The target is the TrfB transcriptional repressor protein domain-containing protein from Pseudomonas aeruginosa.

Target sequence: MTEEQFSALAELMRLRGGPGQDAARLVLVNGLKPTEAARQTGITPQAVNKTLSSCRRGIELAKRVFT

Starting nanobody, numbered sequentially: QVQLQESGGGLVEAGGSLRLSCLGSGLTFSTLAMGWFRQAPGKEREFVASISSSGSRTNYADSVKGRFTISRDNAKNTVYLQMSSLKPEDTAVYYCAGARGGIPSVWGQGTQVTVSS

Here is the predicted structure of the unmutated complex.
Amino acid sequence: MTEEQFSALAELMRLRGGPGQDAARLVLVNGLKPTEAARQTGITPQAVNKTLSSCRRGIELAKRVFT
Amino acid sequence: QVQLQESGGGLVEAGGSLRLSCLGSGLTFSTLAMGWFRQAPGKEREFVASISSSGSRTNYADSVKGRFTISRDNAKNTVYLQMSSLKPEDTAVYYCAGARGGIPSVWGQGTQVTVSS
């Protein structure tokens, strides 16, 4: 996805910043693997996957409501 | 890049009507699916209504069906939300959004709607 789409998704989901959001951006915008995003941001791969799951749920909601 | 600006918010009595406008700037407004969301204090931003890029398809949250109508005028780069039979629970900041491929890519700054009892 684009940086603009990630920023808009973060607004919809009320993400508050921090290393979890940074890791999700590295994966979704920049195409890094979750384990590498975890390493670069200093959090666990499990924390990265938790934020990614939240992002995926937000994407699924958005796709249902936009026609 | 599209930028969005909402207008038309204000204070209205319960049972009243209000029309919101969302003015887009930029060359690609007519390619976006558009939507309205709202956010009350302490609550998550919730879906209200959406309209396809051509205007041929619309979708509404159950809580607003029959009371709100979304429309668009692509020649004027504008999306509207006609609100009627307003209730105190409709009080929120209303945000306009544009989406590509079902994914939001731009939000407006919001307009406050306050419905007094």
């Amino acid at each position: 996805m684009t940086e603009e789409q990630f920023s808009a998704l973060a607004e919809l989901m009320r993400l508050r910043g921090g290393p979890g959001q940074d890791a999700a951006r590295l994966v979704l915008v920049n195409g890094l693997k979750p384990t590498e995003a975890a390493r670069q941001t200093g959090i666990t791969p499990q924390a990265v996957n938790k934020t990614l799951s939240s992002c995926r749920r937000g994407i699924e909601l958005a796709k249902r409501v936009f026609t | 890049q599209v930028q969005l600006q909402e207008s038309g918010g204000g204070l209205v009595e319960a049972g009243g009507s209000l029309r919101l406008s969302c003015l887009g700037s930029g060359l690609t407004f007519s390619t976006l699916a558009m939507g309205w969301f709202r956010q009350a204090p302490g609550k998550e931003r919730e879906f209200v209504a959406s309209i396809s890029s051509s205007g041929s398809r619309t979708n509404y949250a159950d809580s607003v069906k029959g009371r709100f109508t979304i429309s668009r005028d692509n020649a004027k780069n504008t999306v509207y939300l006609q609100m009627s039979s307003l209730k105190p629970e409709d009080t929120a900041v209303y945000y306009c959004a544009g989406a590509r491929g079902g994914i939001p890519s731009v939000w407006g700054q919001g307009t406050q709607v306050t419905v007094s009892s």

All structures and outcomes here are computed rather than measured, so real binding may differ.

## Trial 1: A99V and G102F

In the nanobody's CDR3, Ala99 rests against target Phe66, and Gly102 shares a backbone hydrogen bond with target Lys63. Enlarging both brings a large predicted loss, with no reliable bound structure. Crowding is plausible, but neither mutation can be blamed individually.

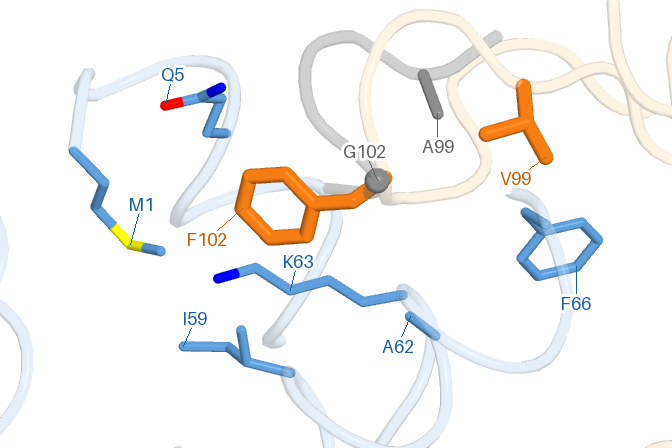
G102F and A99V near target Lys63 and Phe66, with old side chains gray, new ones orange and target residues blue. Only one of the repeated predictions is pictured each time, with dashes for its possible hydrogen bonds; some don't hold up in repeat predictions, and the text doesn't count them.

## Trial 2: G35P

Gly35 in CDR1 only grazes target Phe66. The calculation strongly disfavors proline and finds no convincing complex. Proline restricts the backbone and lacks an amide hydrogen, so it may disturb the strand beneath the binding surface.

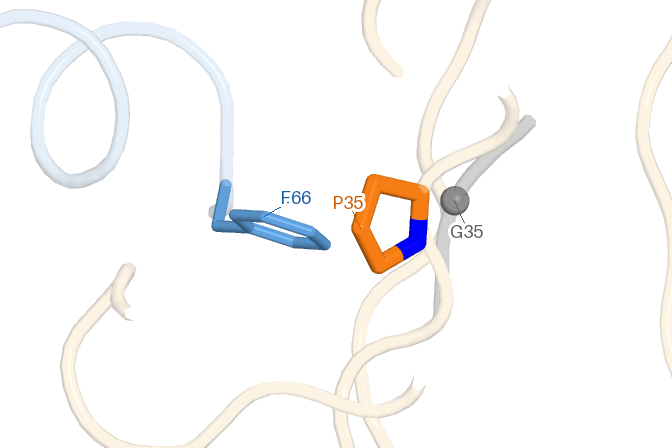
G35P, overlaid on the parent pose, beside target Phe66.

## Trial 3: A97Y

Ala97, at the base of CDR3, also makes marginal contact with target Phe66. Tyrosine is predicted to be very harmful. The binding mode becomes uncertain, perhaps because the ring takes space that Phe66 needs.

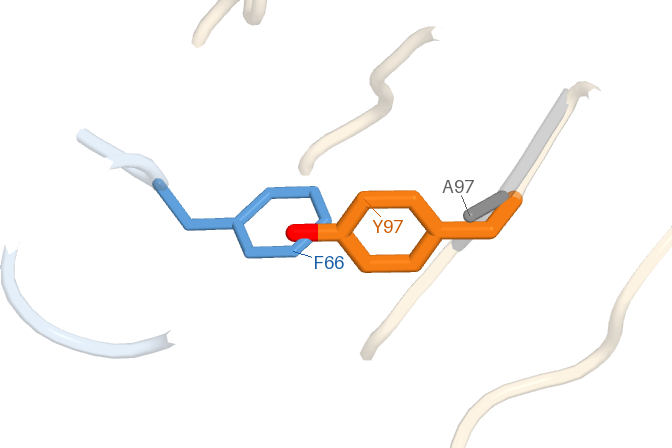
A97Y, overlaid on the parent pose, beside target Phe66.

## Trial 4: R57K

The nanobody's Arg57, in CDR2, brushes the target's last residue, Thr67. With lysine, predicted binding is essentially unchanged. Lys57 sits more closely against Thr67, but the two long, positive side chains seem interchangeable here. The parent sequence keeps arginine.

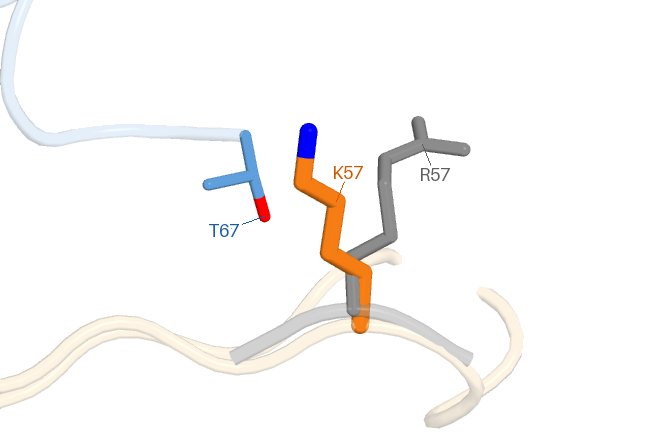
R57K beside target Thr67.

## Trial 5: G35F and S52F

Gly35 lies at the edge of target Phe66, and CDR2's Ser52 lightly touches target Thr67. The double phenylalanine variant comes out far behind in the prediction, without a dependable pose. One or both rings may be too bulky for the available space.

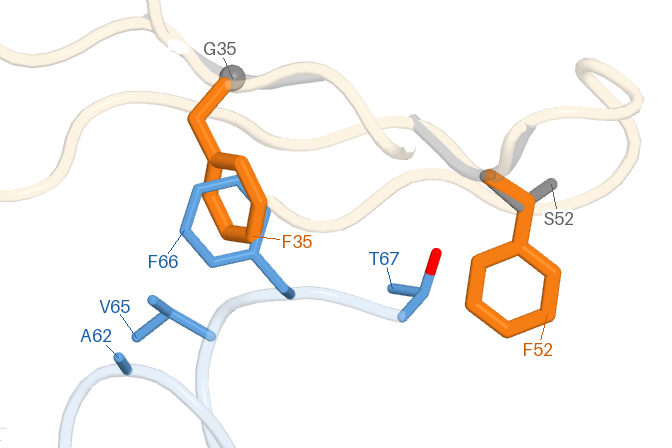
S52F and G35F, overlaid on the parent pose, near target Val65, Phe66 and Thr67.

## Trial 6: S50L

Ser50 in CDR2 hydrogen-bonds to the backbone of target Val65 and lies against Phe66. Predicted binding is much weaker with leucine, and no clear complex emerges. Leucine cannot make that side-chain bond and probably crowds the site.

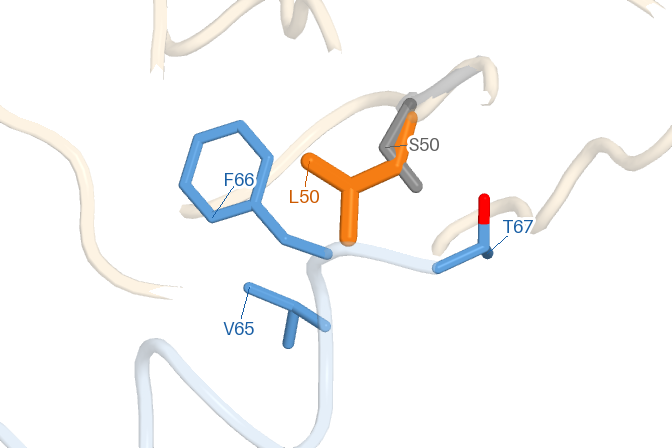
S50L, overlaid on the parent pose, near target Val65, Phe66 and Thr67.

## Trial 7: N59G and G102D

Asn59 in CDR2 hydrogen-bonds to the backbone of target Val65, while Gly102 bonds to that of Lys63. The pair is heavily disfavored by the calculation, leaving the pose unresolved. Glycine removes a hydrogen-bonding side chain, and aspartate puts charge near Phe66; either could be responsible.

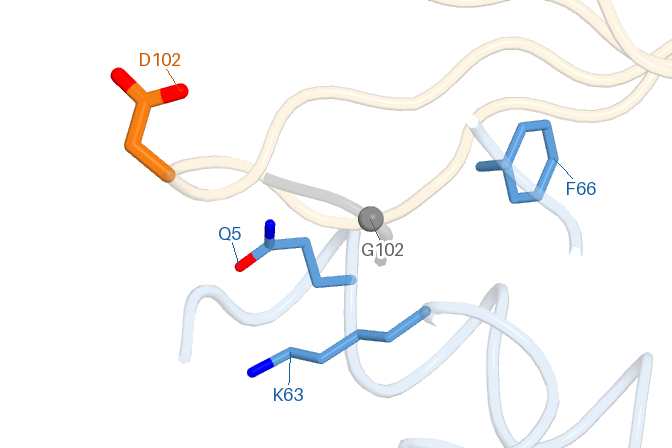
G102D, overlaid on the parent pose, near target Gln5, Lys63 and Phe66.

## Trial 8: P104G

Pro104 in CDR3 sits against Ala62 on a target helix. Glycine produces a large predicted loss and no trustworthy pose. Proline probably supplies both a compact nonpolar surface and stiffness that shapes the loop.

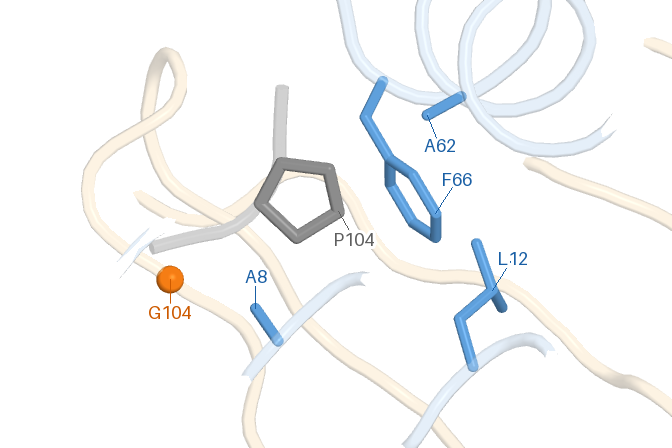
P104G near target Ala8, Leu12, Ala62 and Phe66.

## Trial 9: G102L and P104F

These mutations replace Gly102, bonded to the backbone of target Lys63, and Pro104, which contacts Ala62. Predicted binding is far weaker, and the complex is again poorly defined. Losing proline is a reasonable suspect given trial 8, although the two effects cannot be separated.

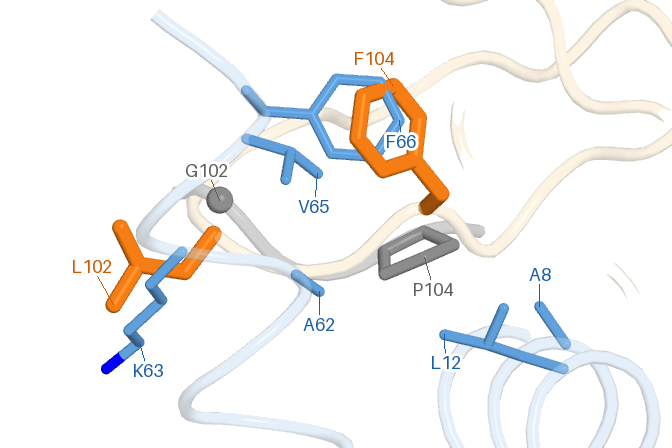
G102L and P104F, overlaid on the parent pose, near target Leu12, Ala62, Lys63 and Phe66.

## Trial 10: S52R and I103L

Ser52 skims target Thr67, and CDR3's Ile103 lies against target Gln5, Ile59 and Lys63. Together the mutations give a predicted gain, and both enter the parent sequence.

Arg52 still makes little contact. Leu103 keeps Gln5 and Ile59 but trades Lys63 for Met1, while Pro104 gains contact with target Ala8. Leucine's different branching may seat CDR3 better against the target's N-terminal region, though it is not tested alone.

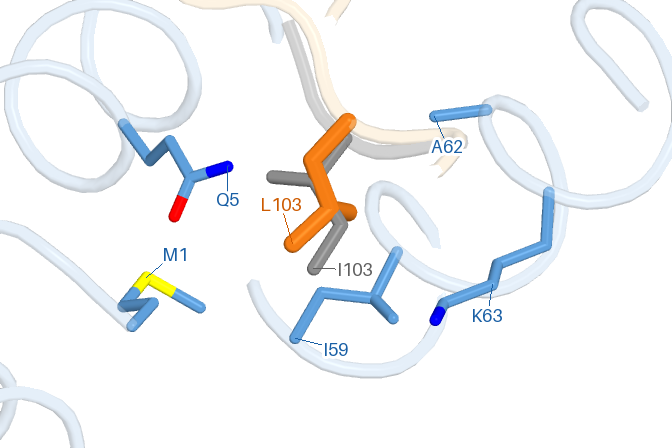
I103L among target Met1, Gln5, Ile59 and Lys63.

## Trial 11: S105Y

Ser105 in CDR3 hardly reaches Glu4, Gln5 and Ala8 on the target's first helix. Tyrosine is predicted to be helpful and is carried forward. It rests on Glu4 and Gln5, where a broad ring with a polar tip probably suits the exposed, polar side chains.

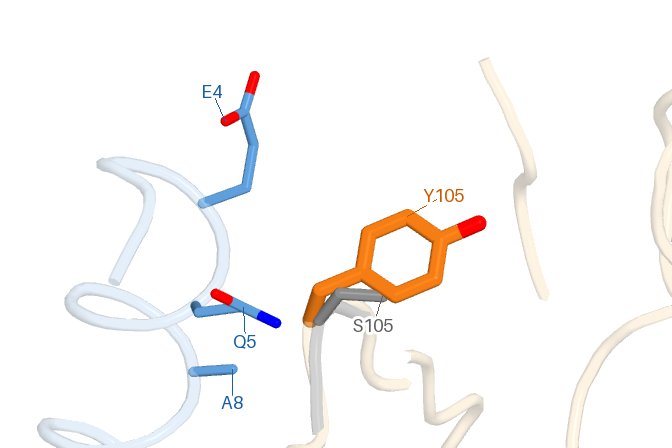
S105Y beside target Glu4, Gln5 and Ala8.

## Trial 12: L103N and V106I

Leu103 contacts target Met1, Gln5 and Ile59, whereas nearby Val106 only brushes Ala8. This variant falls far behind the parent sequence in the prediction.

Asn103 retains only Gln5, Tyr105 loses its own contact with Gln5, and Ile106 stays peripheral. The likeliest explanation is that polar asparagine cannot replace leucine against the two hydrophobic residues, though V106I may contribute.

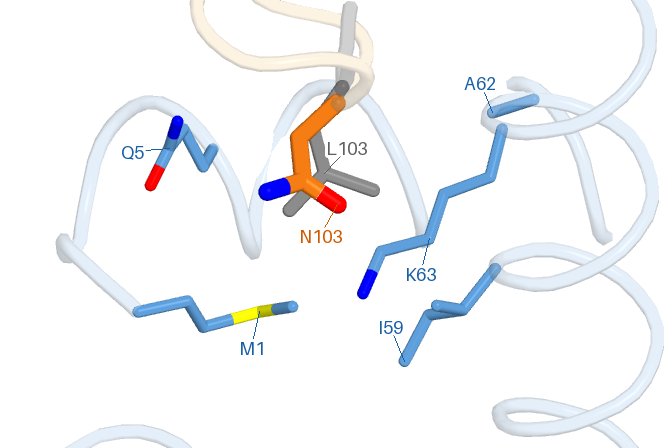
L103N among target Met1, Gln5 and Ile59.

## Trial 13: A33F, R52S, N59K and G102F

Ala33 in CDR1 contacts target Phe66, Arg52 grazes Thr67, and Asn59 bonds to the Val65 backbone. In the current parent sequence, Gly102 only skirts target Ala62, Lys63, Phe66 and Thr67. The calculation favors this combination, which becomes the parent sequence.

Phe33 covers Phe66 and Thr67, and Phe102 lies against Ala62, Lys63 and Phe66. Lys59 rests on Val65 and hydrogen-bonds to the backbones of Arg64 and Thr67. The restored Ser52 makes no lasting contact.

The rings probably enclose Phe66 more fully while lysine holds the chain's end, but the credit belongs to the set. G102F also appeared in trial 1, so that loss may reflect A99V or the different surrounding sequence.

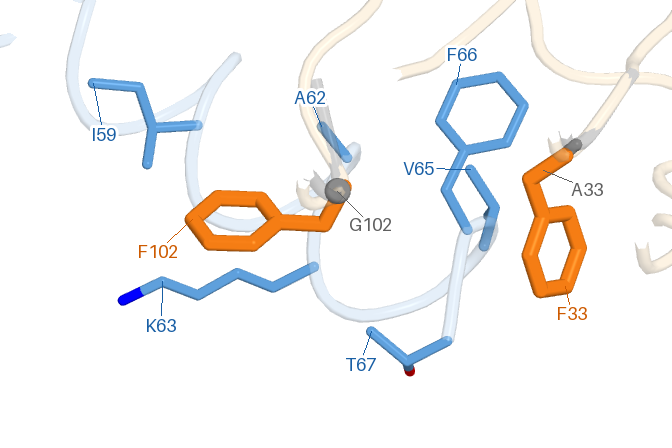
G102F and A33F around target Ala62, Lys63, Phe66 and Thr67.

## Trial 14: F33W and V106D

Phe33 lies on target Phe66 and Thr67, and Val106 is marginally in touch with Ala8. The pair is predicted to be harmless but brings no gain, so the parent sequence stays.

Trp33 adds contact with Val65 and a hydrogen bond to the Phe66 backbone, while Asp106 has no steady partner. In the framework, Glu44 loses target Met13 and its salt bridge to target Arg57. The nanobody's Arg45 gains a bond to the Glu11 backbone but leaves Leu12 and presses against the like-charged Arg14. These gains and losses may cancel.

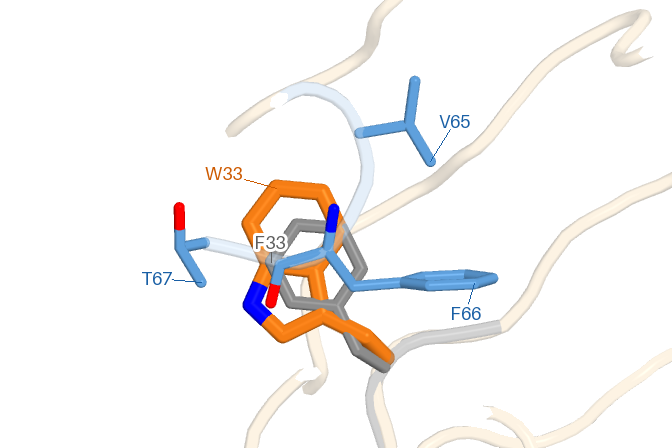
F33W near target Val65, Phe66 and Thr67, with the parent overlaid on the new pose.

## Trial 15: S50D

Ser50 still bonds to the backbone of target Val65 and contacts Phe66. Aspartate causes a steep predicted loss, with no credible pose. A charged group that cannot donate a hydrogen bond probably suits neither partner. With trial 6, this suggests a need for a small, neutral donor.

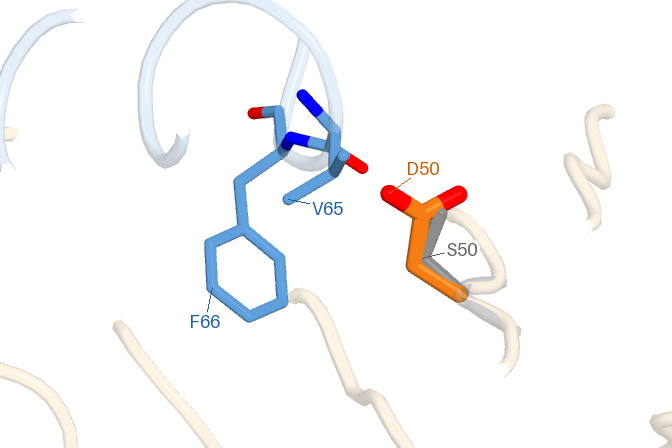
S50D, overlaid on the parent pose, beside target Val65 and Phe66.

## Trial 16: M34V

Met34 in CDR1 has only glancing contact with target Phe66. Valine comes out level in the prediction and is not kept. Its contact is equally faint, probably because this position faces the nanobody's core.

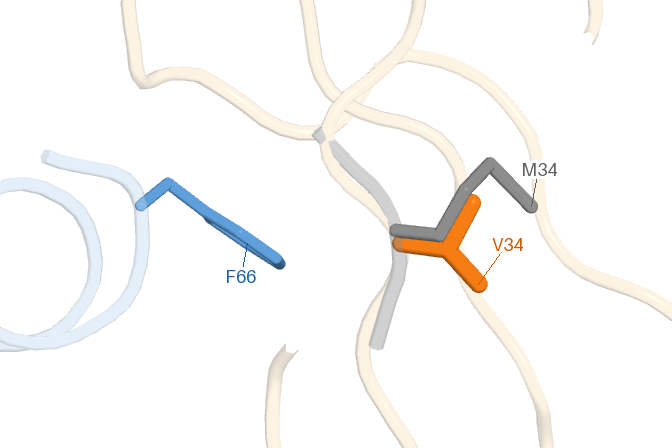
M34V near target Phe66.

## What the predictions favor

The best design comes from trial 13 and carries A33F, N59K, G102F, I103L and S105Y. Its interface is modelled with confidence, and its predicted binding is much stronger than at the start.

Final sequence: QVQLQESGGGLVEAGGSLRLSCLGSGLTFSTLFMGWFRQAPGKEREFVASISSSGSRTKYADSVKGRFTISRDNAKNTVYLQMSSLKPEDTAVYYCAGARGFLPYVWGQGTQVTVSS

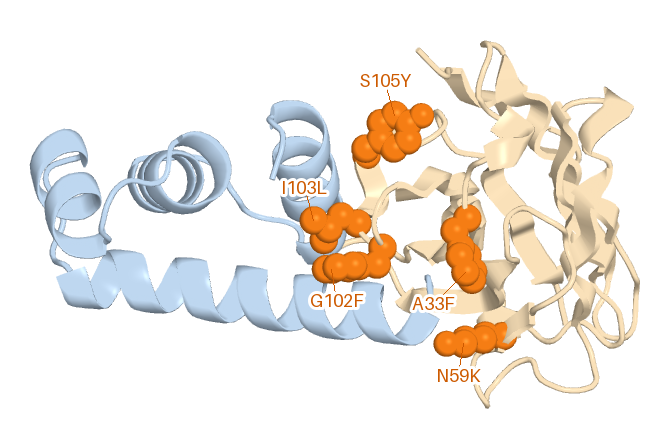
The final complex, with the target pale blue, the nanobody pale orange and side chains that differ from the start as orange spheres.

The predictions favor a hydrophobic cradle for target Phe66, built from the nanobody's Phe33, Phe37, Ala99, Phe102 and Pro104. The backbone from target Arg64 to Thr67 calls for hydrogen-bond donors: a small one at Ser50 and long ones at the nanobody's Arg57 and Lys59.

Toward the target's N-terminus, the calculations prefer hydrophobic Leu103 against target Met1 and Ile59, and aromatic Tyr105 over Glu4 and Gln5. Framework contacts, never mutated here, complete the interface: Phe47 meets target Val65, Trp107 covers Ala8, Glu11 and Leu12, and Glu44 and Arg45 form salt bridges with target Arg57 and Glu11, respectively.

The predictions argue against replacing the nanobody's Ser50 or Pro104, putting proline at 35, or adding a large ring at 97. Less certainly, since these changes came in pairs, they also discourage bulk at 35 or 99, glycine at 59 and a polar side chain at 103.